The target was the C2 domain-containing protein from Entamoeba.

Target sequence: MKISVRLGEAQFEKSTKLTLNLSEVQICQGRFIIVQCGDQKFQSSTEKTSTPQFSDCFSINIVPSQRPMILFEYYETFIVKSSVYKAFVIIETNHLSYNKDVSQWIEFSNGGRLFVTLRLCN

Starting nanobody (VHH), numbered sequentially along the chain: EVQLVESGGGLVQTGGSLRLSCTASGSNFRIFGRGWYRQVPGTQYELVAGINIFGDKFYEDSVKGRFTISRDNAKNTLYLQMNSLKPEDTGMYYCAGWVLRIQKYSWGQGTQVTVSS

The predicted pose of the binder on its target:
Amino acid sequence: MKISVRLGEAQFEKSTKLTLNLSEVQICQGRFIIVQCGDQKFQSSTEKTSTPQFSDCFSINIVPSQRPMILFEYYETFIVKSSVYKAFVIIETNHLSYNKDVSQWIEFSNGGRLFVTLRLCN
Amino acid sequence: EVQLVESGGGLVQTGGSLRLSCTASGSNFRIFGRGWYRQVPGTQYELVAGINIFGDKFYEDSVKGRFTISRDNAKNTLYLQMNSLKPEDTGMYYCAGWVLRIQKYSWGQGTQVTVSS
Repeated sequence: MKISVRLGEAQFEKSTKLTLNLSEVQICQGRFIIVQCGDQKFQSSTEKTSTPQFSDCFSINIVPSQRPMILFEYYETFIVKSSVYKAFVIIETNHLSYNKDVSQWIEFSNGGRLFVTLRLCN
Repeated sequence: EVQLVESGGGLVQTGGSLRLSCTASGSNFRIFGRGWYRQVPGTQYELVAGINIFGDKFYEDSVKGRFTISRDNAKNTLYLQMNSLKPEDTGMYYCAGWVLRIQKYSWGQGTQVTVSS
């Protein structure tokens, strides 16, 4: 049994910077999402805009009676750093019905938003 | 309601070590993402180290190799072992945990770390 996770439109803060101190600013080069459930991890494409259209679709293997939590982590990339962890959101899956899409906006801890579609299937 | 209390801050010389502790009460540990943040004077909180709900650890690059995050679920306590401290590590350190039920961070009061040259 699987949970299908499709990533869609996102809205993140523009002009995100890596601050080392008040006088040093680095410009965000890219944004990506890590989707994790237990030991299963999936990485989205890296998108340059603050309002990207993700098209990634991941399959999470589950035990038939399992309704796990899914962790979404938001990362930014910079010239000096290949990935910087910025925010996360945790989604419960106990509301999923078999073979039905559930679409929702999820809000990251920093206020960013991502549209996701979840489906419980075989 | 989750209550977080930090301890272990203080004054230490460059190259020294401190161990921060954060004890949580009223929390459900299986749903907590937890981390240590520090405040740079005048602006924003920066994540120093974290443990996600599945136990994976991450560190801000400037502390990688020097700081170690850990947790003791039996004691509801999160730790940050800080070694090879530098003056730029000086700041107020906060423990924070994600409370799934209200989808918000719960923050501690903070503990001051001061590294002298």

All structures and effects on binding described here came from a structure prediction model, not from laboratory measurements.

The edit I53->Q, in CDR2 of the binder, appeared in the prediction to compromise binding severely. I53 had packed against the target's M69 and I90, and with glutamine the nanobody could not be placed reliably. A polar amide was probably a poor partner for these hydrophobic side chains, and the starting design was kept.

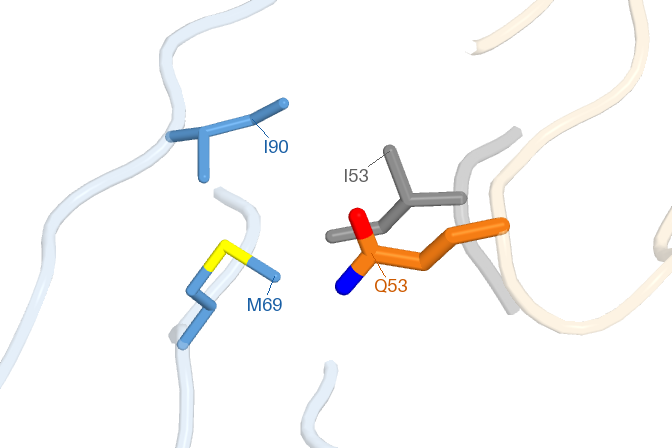
I53->Q overlaid on the earlier pose near target M69 and I90, with the old side chain gray, the new one orange and target residues blue. Only one of the repeated predictions is pictured each time, with dashes for its possible hydrogen bonds; the text counts only contacts that most of the models share.

After F54->H, at the next CDR2 position, the modelled interface was plausibly far less stable. The phenyl ring had rested against Q36, C37, G38 and L71 of the target, whereas the histidine variant had no dependable binding mode. Histidine is also aromatic, but it is smaller and more polar, which may have left this surface poorly covered.

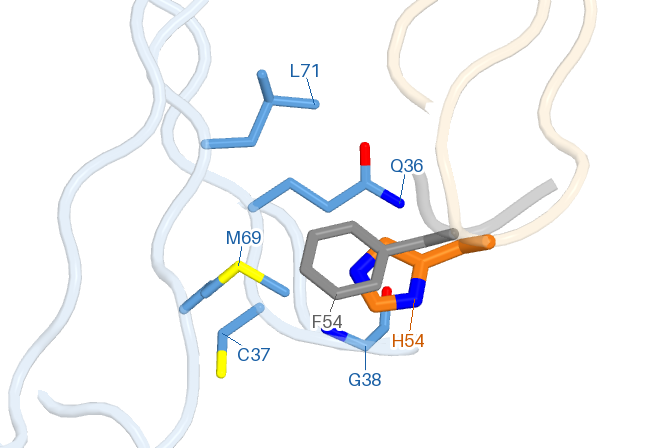
F54->H overlaid on the earlier pose, with target Q36, C37, G38 and L71.

Introduced into the starting design, N52->Y greatly loosened predicted binding. This CDR2 asparagine had hydrogen-bonded to the target's Q36 while packing on L71. The tyrosine variant yielded no trustworthy complex, which suggested that a bulky ring could not stand in for the compact amide.

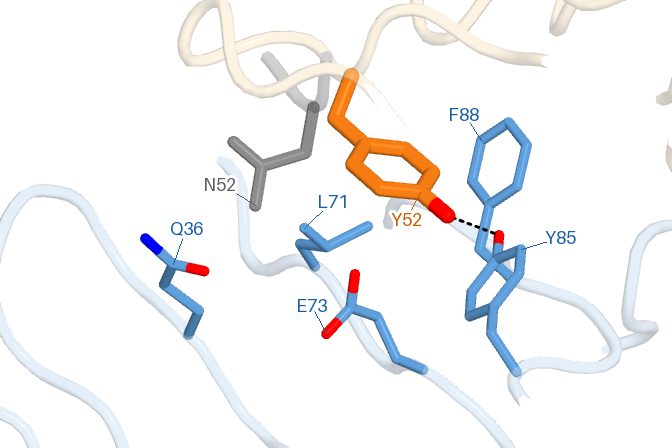
N52->Y with target Q36, L71 and E73.

Predicted affinity after D56->Y, also in CDR2, was reduced. The aspartate had formed a hydrogen bond with the target's Q36 and a salt bridge with K41, and the position of the tyrosine variant on the target was uncertain. Removing the negative charge beside the lysine was a likely cause, although the added bulk may also have mattered.

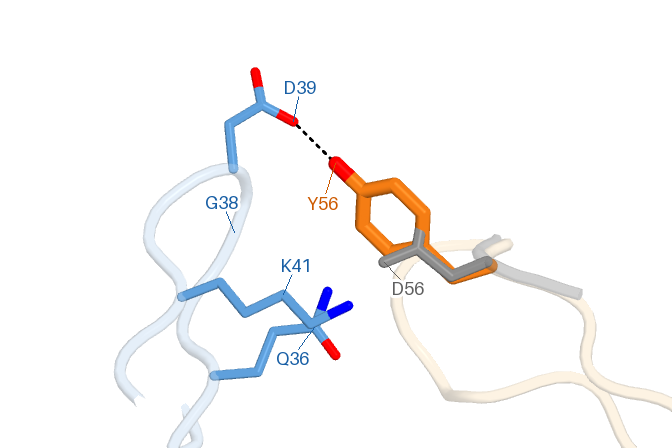
D56->Y with target Q36 and K41.

For the G33->N variant, in CDR1, computed binding was stronger than that of the starting design. Glycine had made no consistent contact, whereas asparagine packed against the target's F88, presumably filling space beside the ring. Elsewhere, the salt bridge from framework E60 to target K81 disappeared, as did the contact of binder Y105 with target S109, so neither seemed essential. This variant became the best design so far.

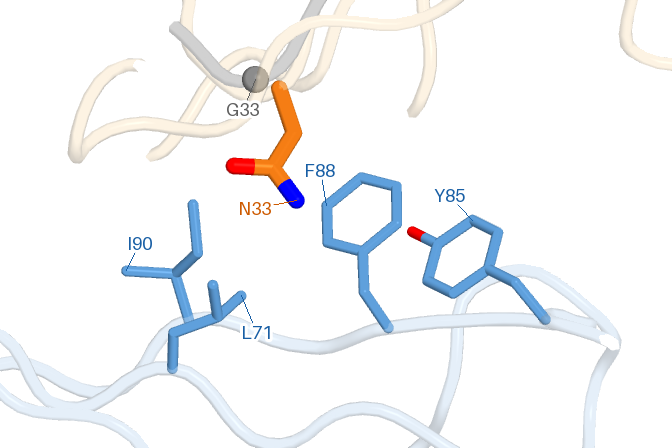
G33->N with target L71, Y85, F88 and I90.

With N33 in place, F54->I appeared to weaken modelled binding sharply. The phenylalanine still lay against the target's Q36, C37, G38 and L71, and isoleucine left the docking unresolved. Hydrophobicity alone therefore seemed insufficient, perhaps because a branched side chain cannot reproduce the reach and flat face of a phenyl ring.

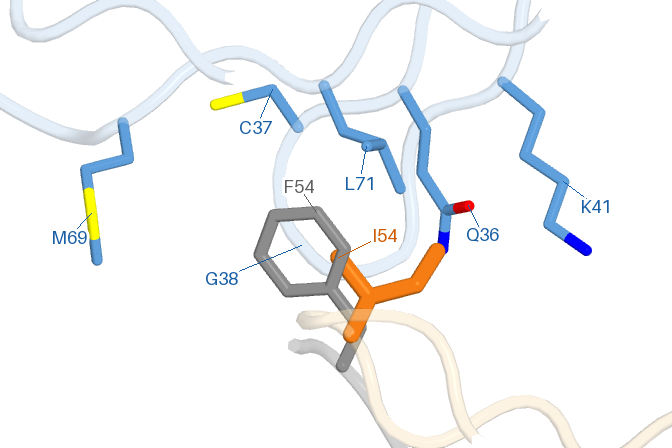
F54->I overlaid on the earlier pose, with target Q36, C37, G38 and L71.

The predicted interface after F32->E, in CDR1, was plausibly much less stable. In the best design so far, F32 packed on the target's M69 and I90, the same pair contacted by binder I53. No convincing complex formed with glutamate, consistent with the cost of trading an aromatic ring for a charge against a nonpolar surface.

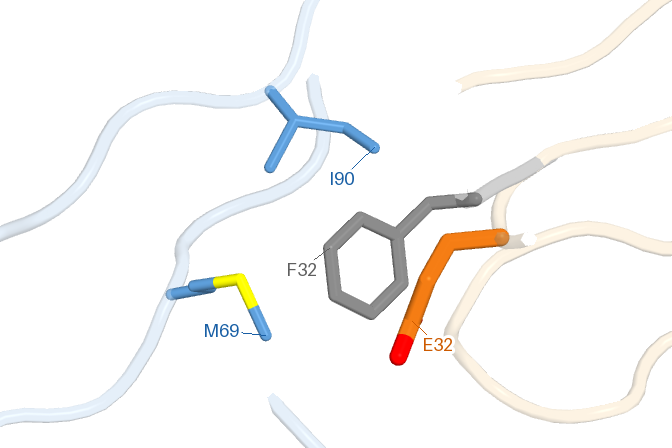
F32->E overlaid on the earlier pose, with target M69 and I90.

Engineered into the best design so far, the CDR3 edit Y105->Q tightened predicted binding. Tyrosine had packed on the target's F88, and glutamine did the same, so the contacts did not explain the gain. The result did suggest that this position had no need of an aromatic ring. Q105 was carried forward together with N33.

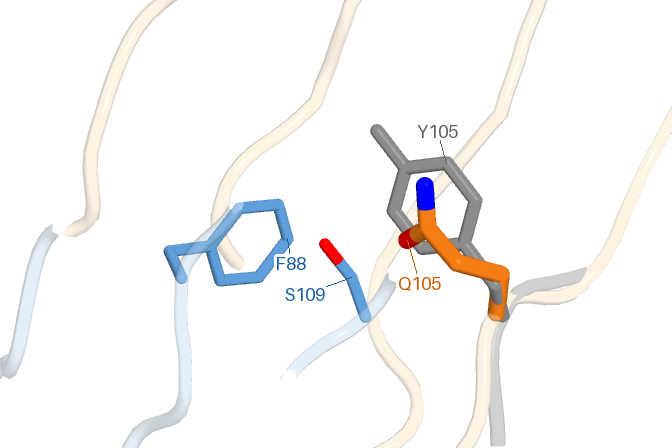
Y105->Q with target F88 and S109.

Computed affinity after W98->T, in CDR3, was greatly reduced. The tryptophan had spanned F88, I90 and S109 of the target, and the threonine variant could not be docked with confidence. The much smaller side chain probably could not replace the broad packing surface of the indole.

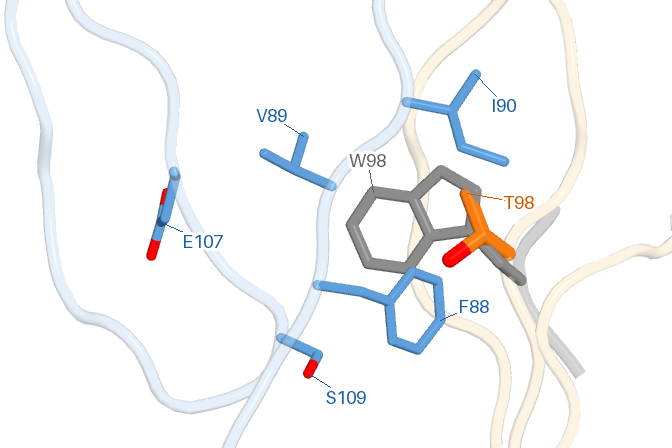
W98->T with target F88, I90 and S109.

The F54->H edit was next assessed in the design carrying N33 and Q105, and predicted binding was far weaker than that of the best design so far. The phenyl contacts with target Q36, C37, G38 and L71 again gave way to an uncertain placement. The gains in CDR1 and CDR3 evidently did not make histidine tolerable here.

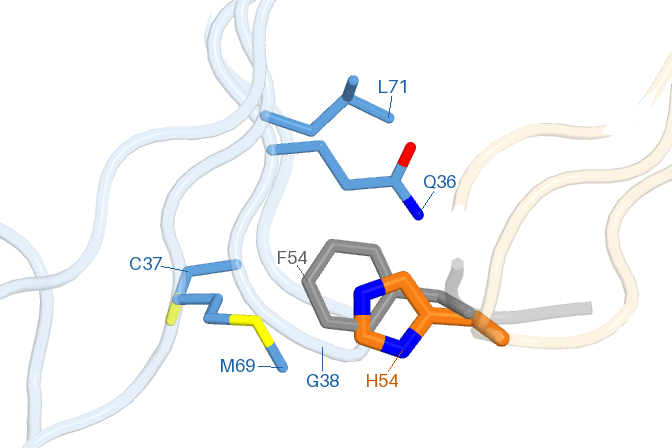
F54->H in the design with N33 and Q105, overlaid on the earlier pose near target Q36, G38 and L71.

In the model, N52->M appeared to compromise binding. Methionine packed on the target's Y85 instead of bonding to Q36 and touching L71. Binder D56 also lost its hydrogen bond to Q36, and a new salt bridge between framework D61 and target K81 did not make up the difference. Together with the tyrosine variant, this suggested that position 52 needed a short polar side chain to support the bonding around Q36.

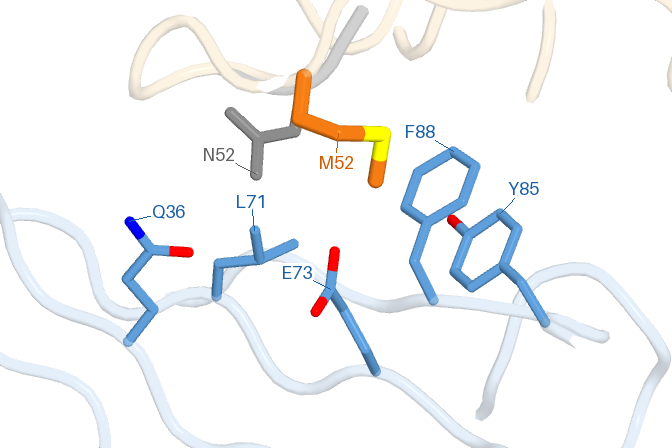
N52->M with target Q36, L71 and Y85.

After N33->R, the computed interface was plausibly far less stable. Asparagine had packed on the target's F88 and, in this background, I90. Arginine formed a salt bridge with E73 and packed on Y85 and F88, but the nanobody shifted. Binder F58 came away from target Y85, and binder W98 and L100 came away from target I90. The site seemed to have room for a modest side chain, whereas a long one reached its charged partner at the expense of the surrounding packing.

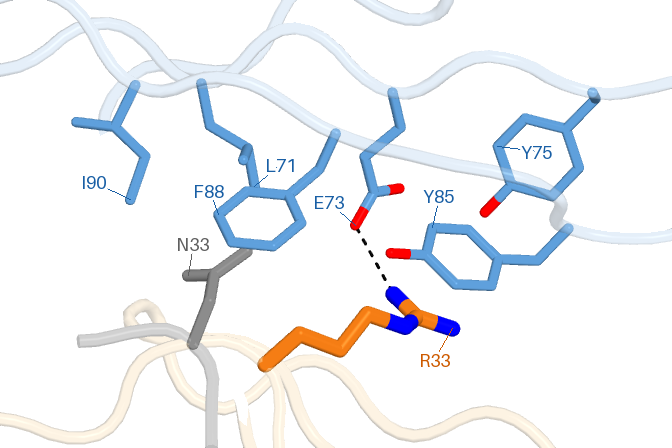
N33->R with target E73, Y85, F88 and I90.

Placed in the best design so far, Q103->F markedly loosened modelled binding. This CDR3 glutamine had hydrogen-bonded to the backbone of the target's I90, and the phenylalanine variant had no well-defined position on the target. A phenyl side chain cannot make such a bond, so a polar group was probably needed here despite the hydrophobic side chains nearby.

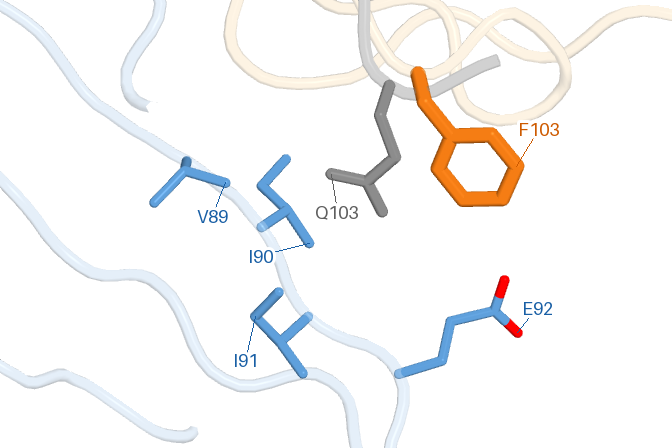
Q103->F with target V89, I90 and E92.

Predicted affinity after L100->K, also in CDR3, was much lower. Leucine had packed against the target's I90 and E92. Lysine formed a salt bridge with E92 but no longer packed on I90, the binder moved, and its W98 lost contact with target S109. As with arginine at position 33, a new charge pair apparently could not compensate for disturbed packing.

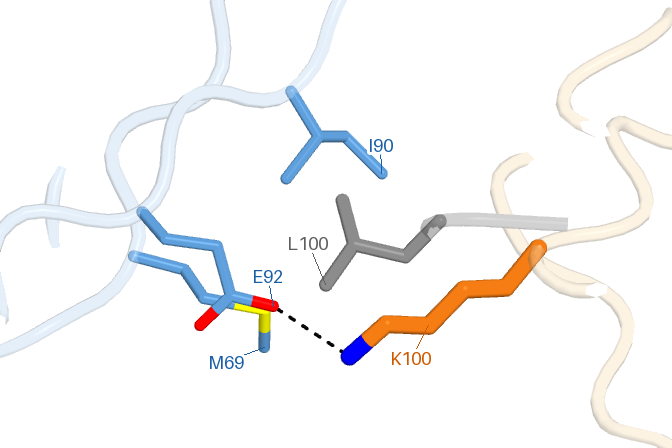
L100->K with target M69, I90 and E92.

For the F54->V variant, computed binding was weaker than that of the best design so far. Valine only grazed the target's Q36 and G38 and did not reach C37 or L71. Binder N52 gained a hydrogen bond to target E73, and binder L100 gained contact with target M69, but N52 and D56 both lost their bonds to Q36. The phenyl ring may therefore have helped hold its polar neighbors in position, in addition to providing its own packing.

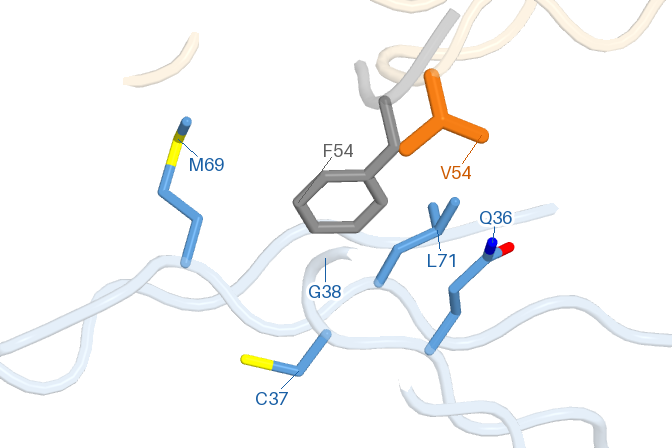
F54->V with target Q36, C37, G38 and L71.

The edit F54->P appeared to impair predicted binding severely. No reliable complex was obtained once the ring lying on the target's Q36, C37, G38 and L71 was removed. Proline offers much less surface, and its constrained backbone may also have distorted CDR2.

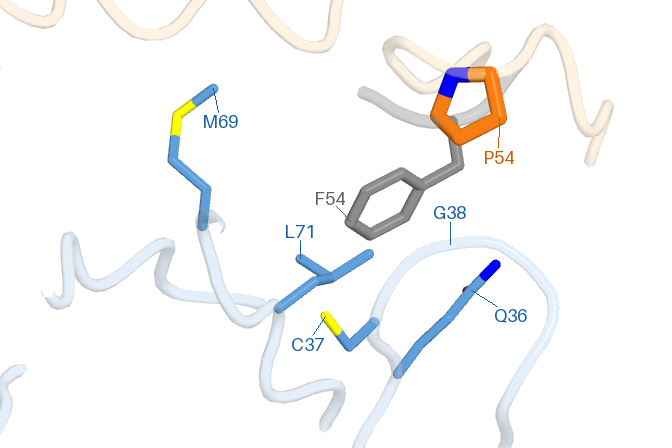
F54->P overlaid on the earlier pose, with target Q36, C37, G38 and L71.

The modelled interface after F58->H, in CDR2, was plausibly more stable. Phenylalanine had only packed on the target's Y85. Histidine kept that contact and added a hydrogen bond to target E73, which binder N52 now bonded to as well. The substitution that was unfavorable at position 54 probably suited this site because a carboxylate lay within reach of the imidazole. H58 joined N33 and Q105 in the best design so far.

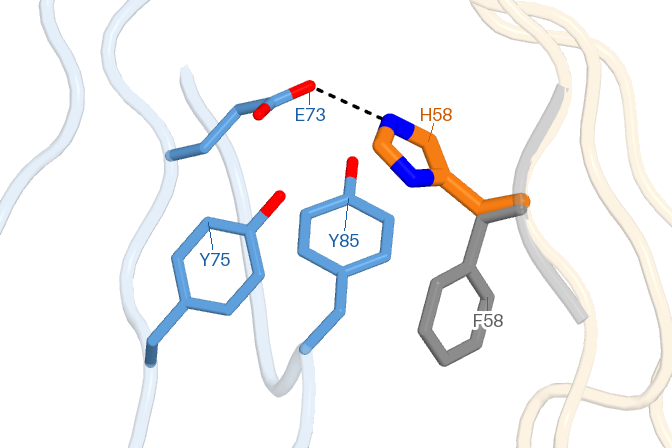
F58->H with target E73, Y75 and Y85.

Engineered into this H58 design, F54->V greatly loosened predicted binding. Valine kept none of the ring's contacts with target Q36, C37, G38 and L71, and the nanobody shifted. Binder N52 and D56 again lost their hydrogen bonds to Q36, and binder I53 separated from target M69. This supported the inference that F54 helped seat the rest of CDR2.

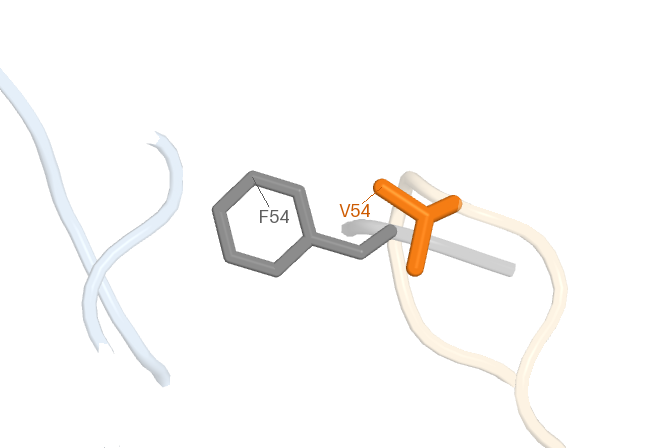
F54->V with the previous binder overlaid on the variant's pose, where no target residue lies close enough to be drawn.

Computed affinity after F54->T was greatly reduced. The packing on target Q36, C37, G38 and L71 was replaced by an uncertain binding mode. Threonine resembles valine in shape and is more polar, so it probably lacked both the size and the nonpolar face suited to this site. F54 was retained.

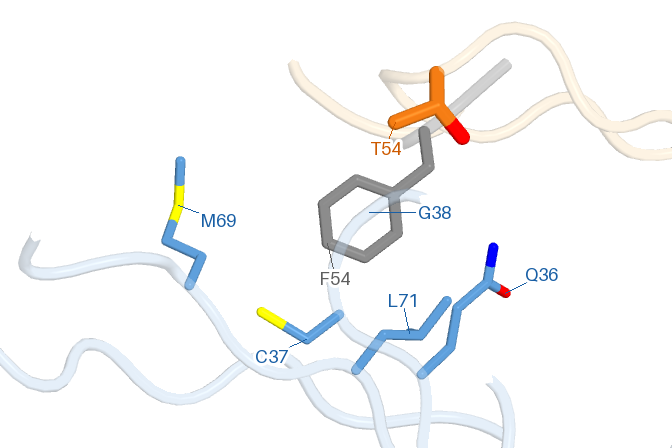
F54->T overlaid on the earlier pose, with target Q36, C37, G38 and L71.

The best design overall carried G33->N, F58->H and Y105->Q. Its interface was modelled with confidence, and it was predicted to bind far better than the starting nanobody.

Final sequence: EVQLVESGGGLVQTGGSLRLSCTASGSNFRIFNRGWYRQVPGTQYELVAGINIFGDKHYEDSVKGRFTISRDNAKNTLYLQMNSLKPEDTGMYYCAGWVLRIQKQSWGQGTQVTVSS

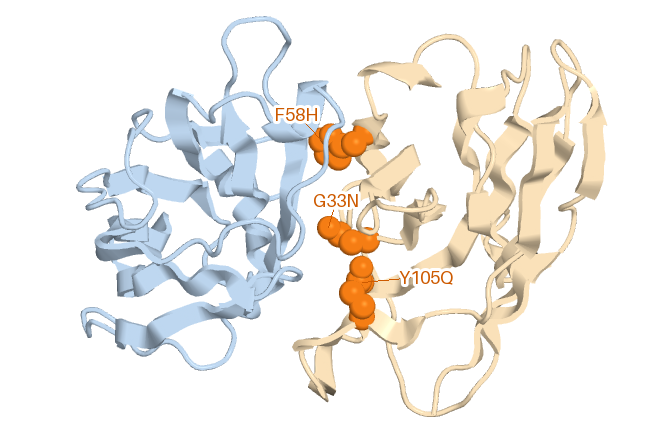
The final complex, with the target pale blue, the binder pale orange and the side chains that differ from the start as orange spheres.

The predictions favored a binder that covered the target's M69, L71, F88 and I90 with substantial hydrophobic side chains. In the nanobody these were F32 and I53 against M69 and I90, W98 across F88 and I90, and L100 against I90. They also favored phenylalanine at binder position 54, lying on target Q36, C37, G38 and L71. Histidine, isoleucine, valine, proline and threonine all scored worse there, and larger aromatics were not tested.

Around this packing, the predictions favored polar groups with specific partners: binder N52 with target Q36 and E73, the acidic D56 with Q36 and K41, H58 with E73 while still touching Y85, and Q103 with the backbone of I90. Beside the target's F88, asparagine was preferred to glycine or arginine at binder position 33, and glutamine to tyrosine at 105.

The changes the predictions disfavored were shrinking F54 or W98, putting polar or charged side chains against M69 and I90, and replacing N52, D56 or Q103 with larger, less polar residues. Long basic side chains that formed salt bridges to the target's E73 or E92 also fared poorly, in both cases with a shift of the binder and a loss of existing packing.